Binding a DUF86 domain-containing protein with a nanobody

How can a binder cover nonpolar side chains without leaving the charges beside them short of partners? This problem arises at a largely helical site on the DUF86 domain-containing protein of Cruoricaptor ignavus. All structures and binding effects here are inferred by computation, not measured.

Target: MKPEDEARLQHILDSADKILEIYSEVDFRKFSEDWRSQDLMIRHFEIIGEAAKHLSEELRNEYDDVEWRAVMGMRNLLIHQYFEVDVATVWNTVSWDLKPFKQKIEGILAKENKA

Starting nanobody: QVQLVESGGGSVQAGGSLRLSCAASGNLSSTYVVGWFRQAPGKEREGVAALKTKEGSTYYADSVKGRFTVSLDNAKNTVYLQMNSLKPEDTALYYCAAQLEPEWGAPFLPRAYDYWGQGTQVTVSA

Backbone model:
């Protein structure tokens, strides 16, 4: 695995962990009332999407069980819906998409360390 | 193509139960997500429940958590929505829908769903 890809995967995990930290500190009611937490979570989702775009095509093709296209397209989704942001959609992405995705990224790093 | 047909709607008193069915003509295992949406008169269509067809993971709107359960029967190629402890505010036209391709942040985003049923009416009287 290229050093650049390994570094980007680690940056993805770091941002995922920051989103999960916010998610663990509030419930949905508090989150829906707190624009700072909303902006921080959205910002880290954007970082994840951008980092995924810069992964090599070779890595993405090798681990094609990961939803790479959806992850990369998430930044465009969040930006285009900024003025119509559904706070529930941002919140739901954590449990529905981010947690399973994080596990897959951790699996990639674990597999490459064994090779 | 996937064709989706809902059934099981009807009228029930508050506190009652109904089970909706969504029968598919195509193979549901080839879809990513099946979701239930509802639309009350004068309101926008809203997501109710979603199920990832391969993993079985489920997600619910807060307004229905603990009362509604979505499930998939692969042998019958059918998705169910079990609705318990029904309330008058659950009155709506209920739609089944399917996503073919993964899309993040979209379990309740209507534009992420490629195929839609015609809907089945649920009416809950006080």
């Amino acid at each position: 695995m290229k050093p650049e890809d390994e570094a980007r995967l680690q940056h993805i995990l770091d941002s995922a962990d920051k989103i999960l930290e916010i998610y663990s500190e509030v419930d949905f009611r508090k989150f829906s009332e707190d624009w700072r937490s909303q902006d921080l979570m959205i910002r880290h989702f954007e970082i994840i999407g951008e980092a995924a775009k810069h992964l090599s095509e070779e890595l993405r093709n090798e681990y094609d069980d990961v939803e790479w296209r959806a992850v990369m397209g998430m930044r465009n989704l969040l930006i285009h819906q900024y003025f119509e942001v559904d706070v529930a959609t941002v919140w739901n992405t954590v449990s529905w998409d981010l947690k399973p995705f994080k596990q897959k990224i951790e699996g990639i790093l674990a597999k490459e360390n064994k090779a | 193509q996937v064709q989706l047909v809902e059934s099981g709607g009807g009228s029930v008193q508050a506190g009652g139960s109904l089970r909706l069915s969504c029968a598919a003509s195509g193979n549901l295992s080839s879809t990513y997500v099946v979701g239930w949406f509802r639309q009350a008169p004068g309101k926008e269509r809203e997501g109710v429940a979603a199920l990832k067809t391969k993993e079985g993971s489920t997600y619910y709107a807060d307004s229905v958590k603990g009362r509604f359960t979505v499930s998939l029967d692969n042998a019958k190629n059918t998705v169910y929505l079990q609705m318990n402890s029904l309330k008058p505010e659950d009155t709506a036209l209920y739609y089944c829908a399917a996503q073919l391709e993964p899309e993040w942040g979209a379990p309740f985003l209507p534009r992420a769903y490629d195929y839609w049923g015609q809907g089945t009416q649920v009416t809950v009287s006080a």

Numbering runs sequentially along each chain, following no antibody scheme. Residues belong to the binder unless assigned to the target. Each candidate is made from the reference, the best design so far.

1. Problem: Report the expected binding outcome of Gly105→Phe in CDR3. Solution: Likely greatly impaired relative to the reference. The glycine backbone hydrogen-bonds to target Asp97, whereas the candidate cannot be placed reliably. The ring may be too bulky.

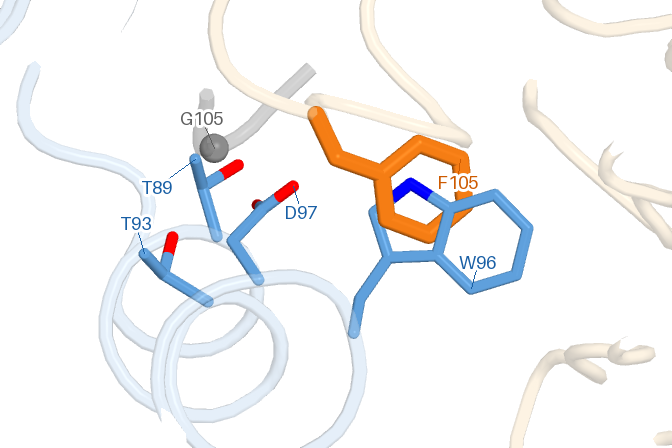
Gly105→Phe on the earlier pose near target Thr93 and Asp97, with the old side chain gray, the new orange and target residues blue. These views use one predicted model apiece and draw its polar contacts as dashes; a bond that most other predictions lack is treated as absent in the text.

2. Problem: What affinity change is expected from Glu101→Tyr, Ala106→Asn and Arg111→Ser? Solution: A large decrease. Tyrosine cannot reproduce Glu101's salt bridge to target Arg69, but without a dependable model, the cause remains open.

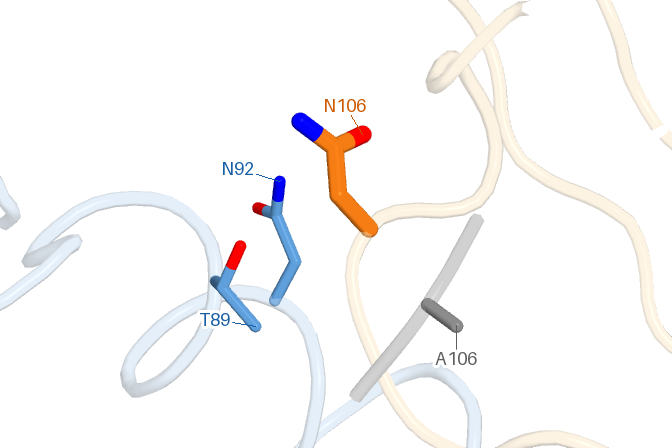
Ala106→Asn near target Thr89 and Asn92.

3. Problem: Determine whether Lys52→Phe in CDR2 retains, exceeds or falls short of the reference's predicted binding. Solution: It falls far short. Lysine lies against target Trp96 and hydrogen-bonds to its backbone. Phenylalanine cannot donate that bond, perhaps explaining why no convincing complex emerges.

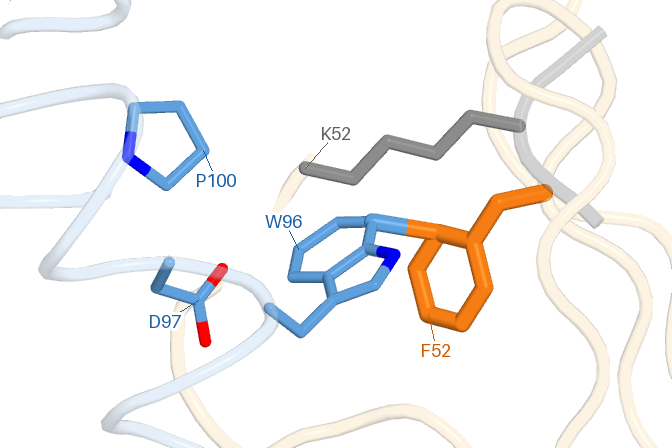
Lys52→Phe near target Trp96 and Asp97.

4. Problem: If we introduce Tyr59→Ser, Glu101→Gln and Arg111→Tyr, should we expect improvement? Solution: No, expect no meaningful change. The hydrogen bond to target Asn92 and salt bridge to target Arg69 disappear, while Leu109 reaches target Thr89. Neither polar link seems essential here.

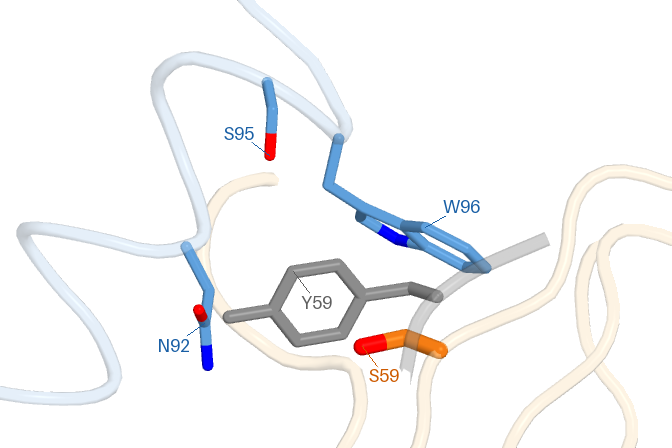
Tyr59→Ser near target Asn92 and Trp96.

5. Problem: Report the expected binding outcome of Thr58→Ser. Solution: Likely comparable to the reference, which stays. Both residues only graze target Trp96, and a new salt bridge from Glu55 to target Lys104 brings no evident benefit.

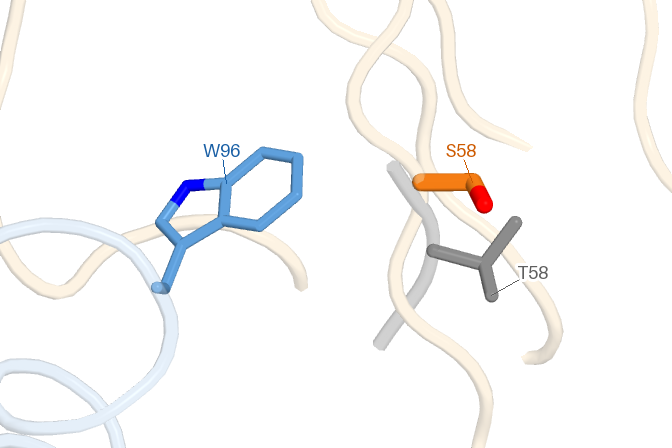
Thr58→Ser beside target Trp96.

6. Problem: What affinity change is expected from Ala50→Gly, Glu103→Gly and Gly105→Leu? Solution: An increase, making this the reference. Position 105 trades its backbone hydrogen bond for packing against target Phe45, Met74, Leu78, Val90 and Thr93. Lys52 gains a salt bridge to target Glu67, while Val33 and position 50 release target Trp96. Nonpolar burial plausibly helps, though no change is tested alone.

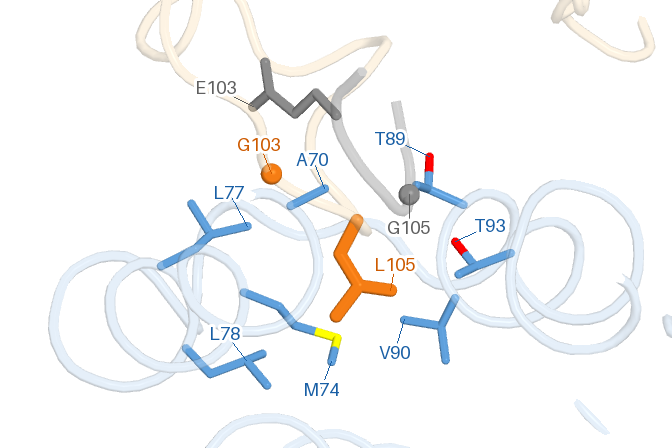
Gly105→Leu and Glu103→Gly near target Ala70, Met74 and Leu78.

7. Problem: Determine how Phe108→Trp compares with the reference in predicted binding. Solution: It falls short. The larger ring leaves target Trp96 for target Thr89. New Leu109 contacts with target Leu77 and Val85 apparently cannot repay the lost aromatic packing.

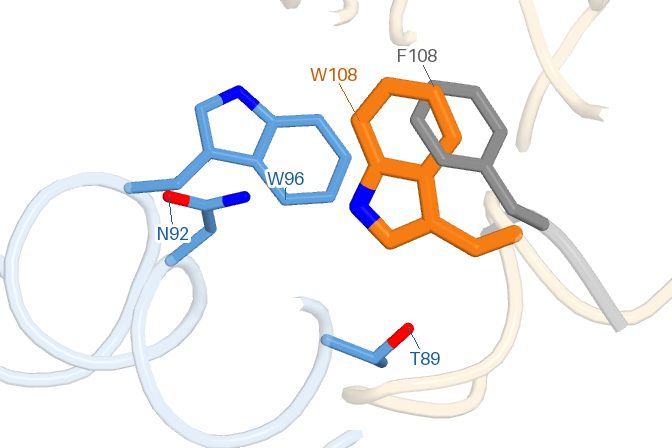
Phe108→Trp near target Thr89 and Trp96.

8. Problem: If we introduce Lys52→Asn, should we expect improvement? Solution: No, expect a steep decline. Lysine now pairs with target Glu67 and Asp97. Short, neutral asparagine yields no trustworthy pose, suggesting that reach and charge matter.

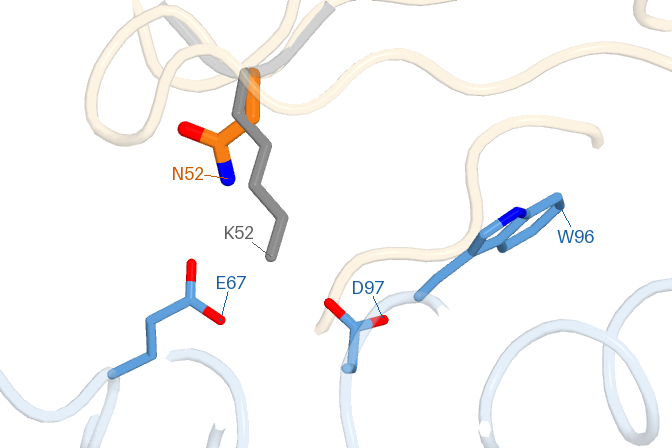
Lys52→Asn on the earlier pose, near target Glu67 and Asp97.

9. Problem: Report the expected binding outcome of Pro102→Lys. Solution: Likely impaired. Proline rests against target Arg69 and Ala70, which lysine only brushes. Lysine may also loosen the loop and repel the arginine.

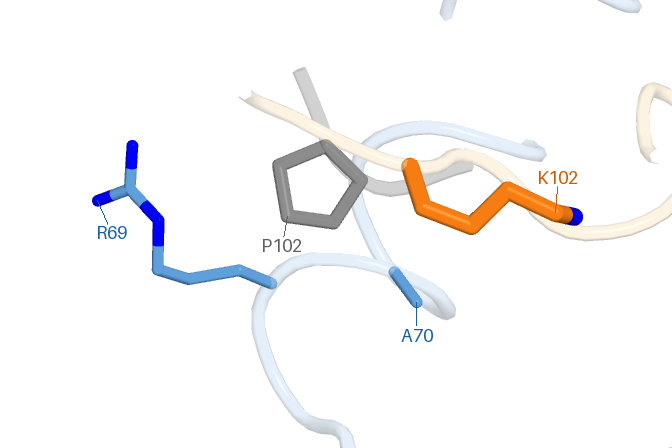
Pro102→Lys near target Arg69 and Ala70.

10. Problem: What affinity change is expected from Tyr32→Phe, Lys52→Arg and Tyr59→Arg? Solution: A decrease. Both arginines form salt bridges with target Asp97, but target Glu67 loses its hydrogen bond from Tyr32 and its bridge from Lys52. Deserting that carboxylate probably costs more than is gained.

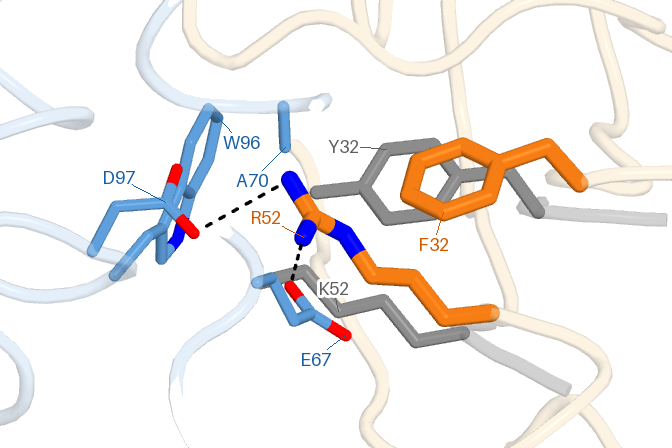
Lys52→Arg and Tyr32→Phe near target Glu67 and Asp97.

11. Problem: Determine how Tyr32→Ser, Trp104→Tyr and Ala106→Pro together compare with the reference. Solution: Predicted binding falls far short. Trp104 nestles among target residues including Phe45, Val71, Met74, Leu98 and Phe101, and hydrogen-bonds to target Glu67. A smaller ring may underfill this pocket, but the candidate's placement is uncertain and any of the changes could contribute.

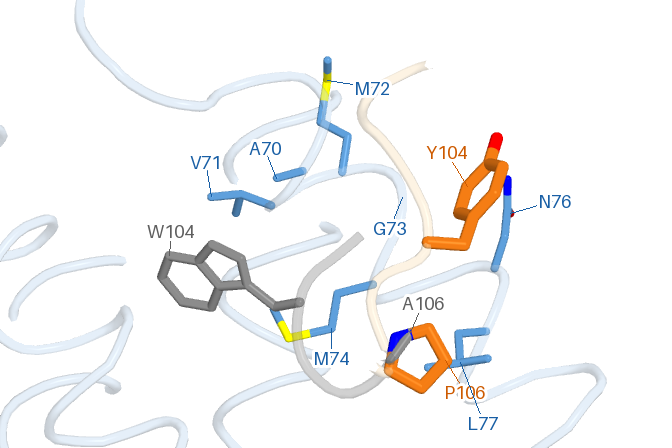
Trp104→Tyr and Ala106→Pro on the earlier pose, near target Val71, Met74 and Leu77.

12. Problem: If we introduce Tyr59→Ser alone, should we expect improvement? Solution: No, expect a decline. Serine still meets target Trp96 but loses tyrosine's hydrogen bond to target Asp97, and Lys52's bridge to target Glu67 breaks. Candidate 4 tolerates this change, so context appears to matter.

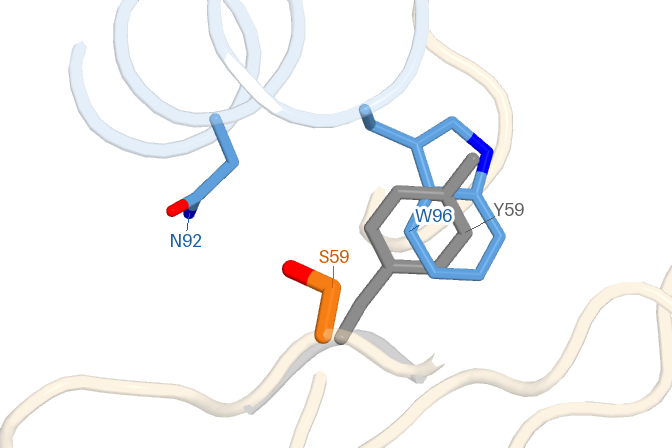
Tyr59→Ser near target Asn92 and Trp96, with the old binder on the new pose.

13. Problem: Report the expected binding outcome of Pro102→Ile, Trp104→Val and Leu105→Tyr. Solution: Likely severely impaired. Valine probably cannot fill the tryptophan's pocket, and tyrosine may crowd the leucine's space. No credible complex is available to separate these effects.

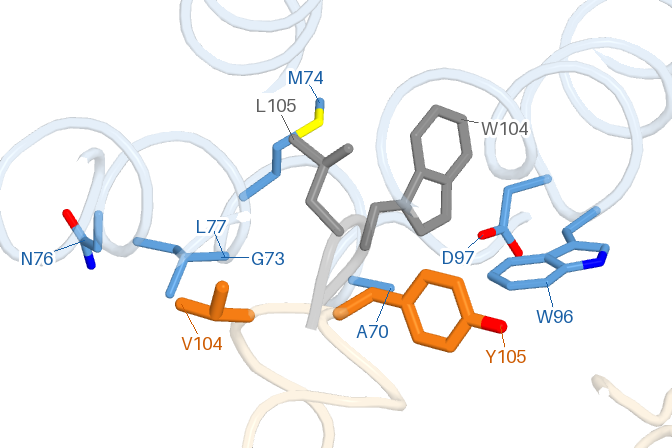
Trp104→Val and Leu105→Tyr on the earlier pose, near target Ala70, Met74 and Trp96.

14. Problem: What affinity change is expected from Tyr59→Phe, Gly103→Pro and Phe108→Val? Solution: A decrease. Pro103 reaches target Gly73, but Phe59 lacks the hydroxyl that bonds to target Asp97, and Val108 loses touch with target Trp96. Pro102's packing also lapses, so the cost may be shared.

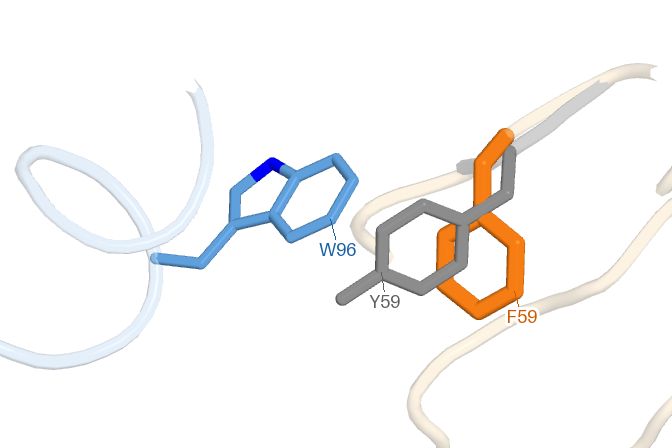
Tyr59→Phe beside target Trp96, with the old binder on the new pose.

15. Problem: Determine how Gly103→Ile compares with the reference in predicted binding. Solution: It far exceeds the reference and replaces it. Glycine only skims target Ala70, whereas isoleucine covers target Gly73 and Leu77. The target glycine, lacking a side chain, plausibly leaves room for this branched hydrocarbon. Arg111 also gains a hydrogen bond to target Gln81.

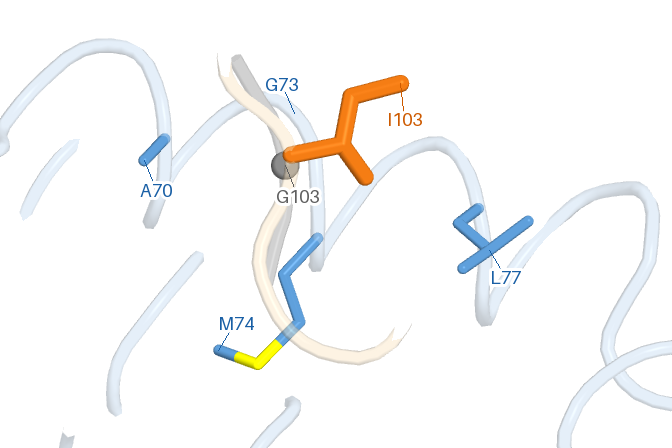
Gly103→Ile near target Gly73 and Leu77.

16. Problem: If we introduce Gly50→Pro, Gln99→Leu and Arg111→Phe, should we expect improvement? Solution: Yes, improvement is expected, and all three carry forward. Pro50 restores contact with target Trp96. Phe111 gives up arginine's polar bonds to target Gln81 and Glu84 but lies against both and target Leu77. Leu99 makes no lasting target contact. Broader packing may explain the gain, though individual shares are unknown.

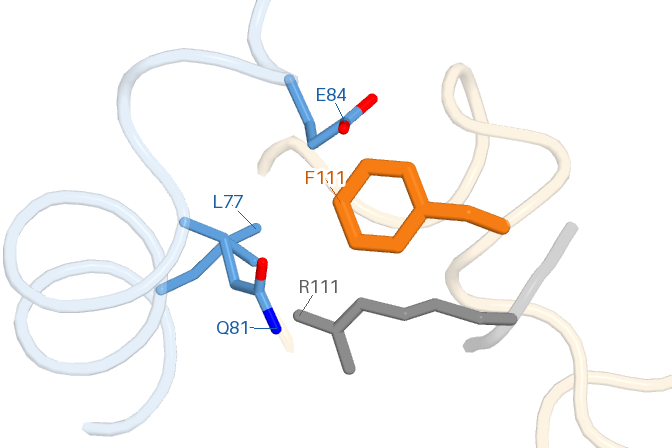
Arg111→Phe near target Leu77, Gln81 and Glu84.

17. Problem: Report the expected binding outcome of Ile103→Leu, Trp104→Phe and Phe111→Arg. Solution: Likely greatly impaired. Leu103 keeps isoleucine's partners, but Phe104 loses target Phe45, Thr93 and Leu98, along with the hydrogen bond to target Glu67. Arg111 bridges to target Glu84 while leaving target Leu77. The underfilled pocket is a plausible contributor.

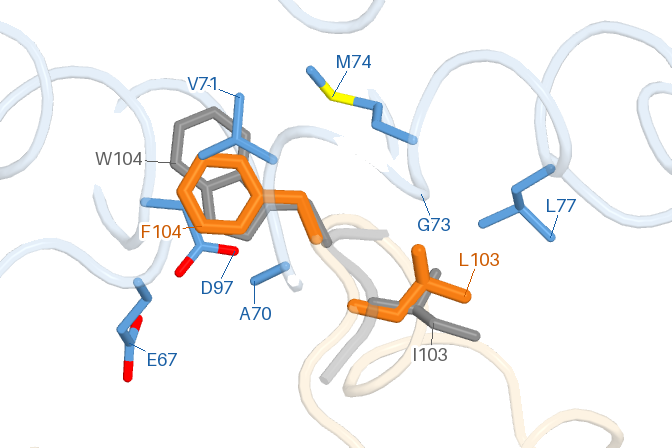
Trp104→Phe and Ile103→Leu near target Glu67, Met74 and Leu77.

18. Problem: What affinity change is expected from Ile103→Tyr, Phe108→Tyr and Phe111→Arg? Solution: A large decrease. Positions 103 and 111 both release target Leu77, and Tyr108 loses target Asn92 and Trp96. The restored salt bridge to target Glu84 apparently cannot compensate.

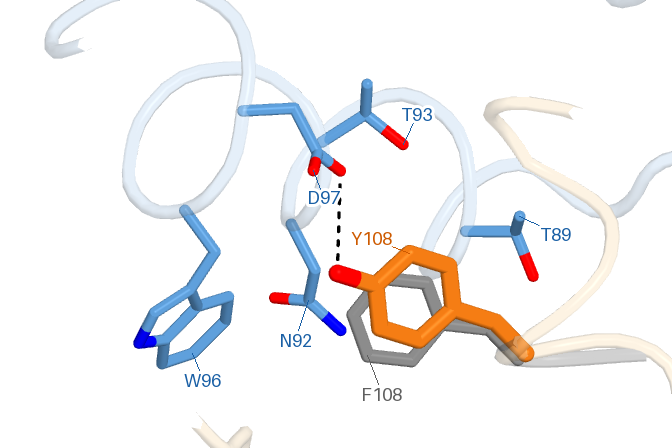
Phe108→Tyr near target Thr89, Asn92 and Trp96.

The best design is candidate 16, predicted to bind far better than the start. It carries Ala50→Pro, Gln99→Leu, Glu103→Ile, Gly105→Leu and Arg111→Phe.

Final nanobody: QVQLVESGGGSVQAGGSLRLSCAASGNLSSTYVVGWFRQAPGKEREGVAPLKTKEGSTYYADSVKGRFTVSLDNAKNTVYLQMNSLKPEDTALYYCAALLEPIWLAPFLPFAYDYWGQGTQVTVSA

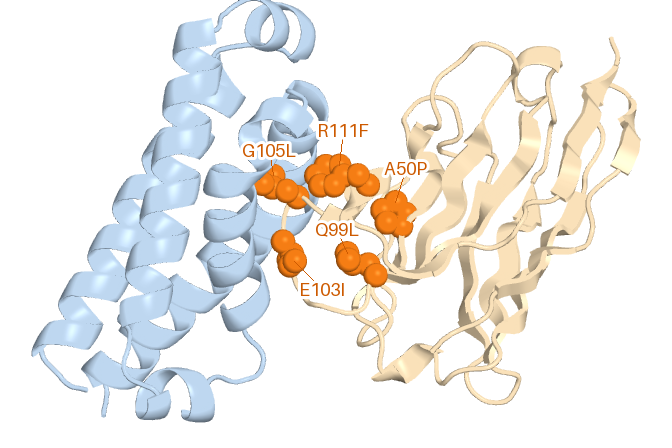
The final complex, with the target pale blue, the binder pale orange and side chains that differ from the start as orange spheres.

The predictions favor a largely nonpolar CDR3 surface: Trp104 filling its pocket, Ile103 over target Gly73 and Leu77, and Leu105 against target Met74 and Leu78, flanked by Pro102 and Phe111. Around target Trp96, they favor the rings of Pro50, Tyr59 and Phe108. Support for Pro50, Leu105 and Phe111 comes only from combined changes. The target's Glu67 and Asp97 appear to need polar partners, notably Lys52, with Tyr32 and Trp104 donating hydrogen bonds to the glutamate.

The predictions disfavor smaller residues at 104, aromatic rings at 105, lysine at 102, and the tested replacements of Lys52 and Phe108. They also caution against trading nonpolar packing for a salt bridge to target Glu84.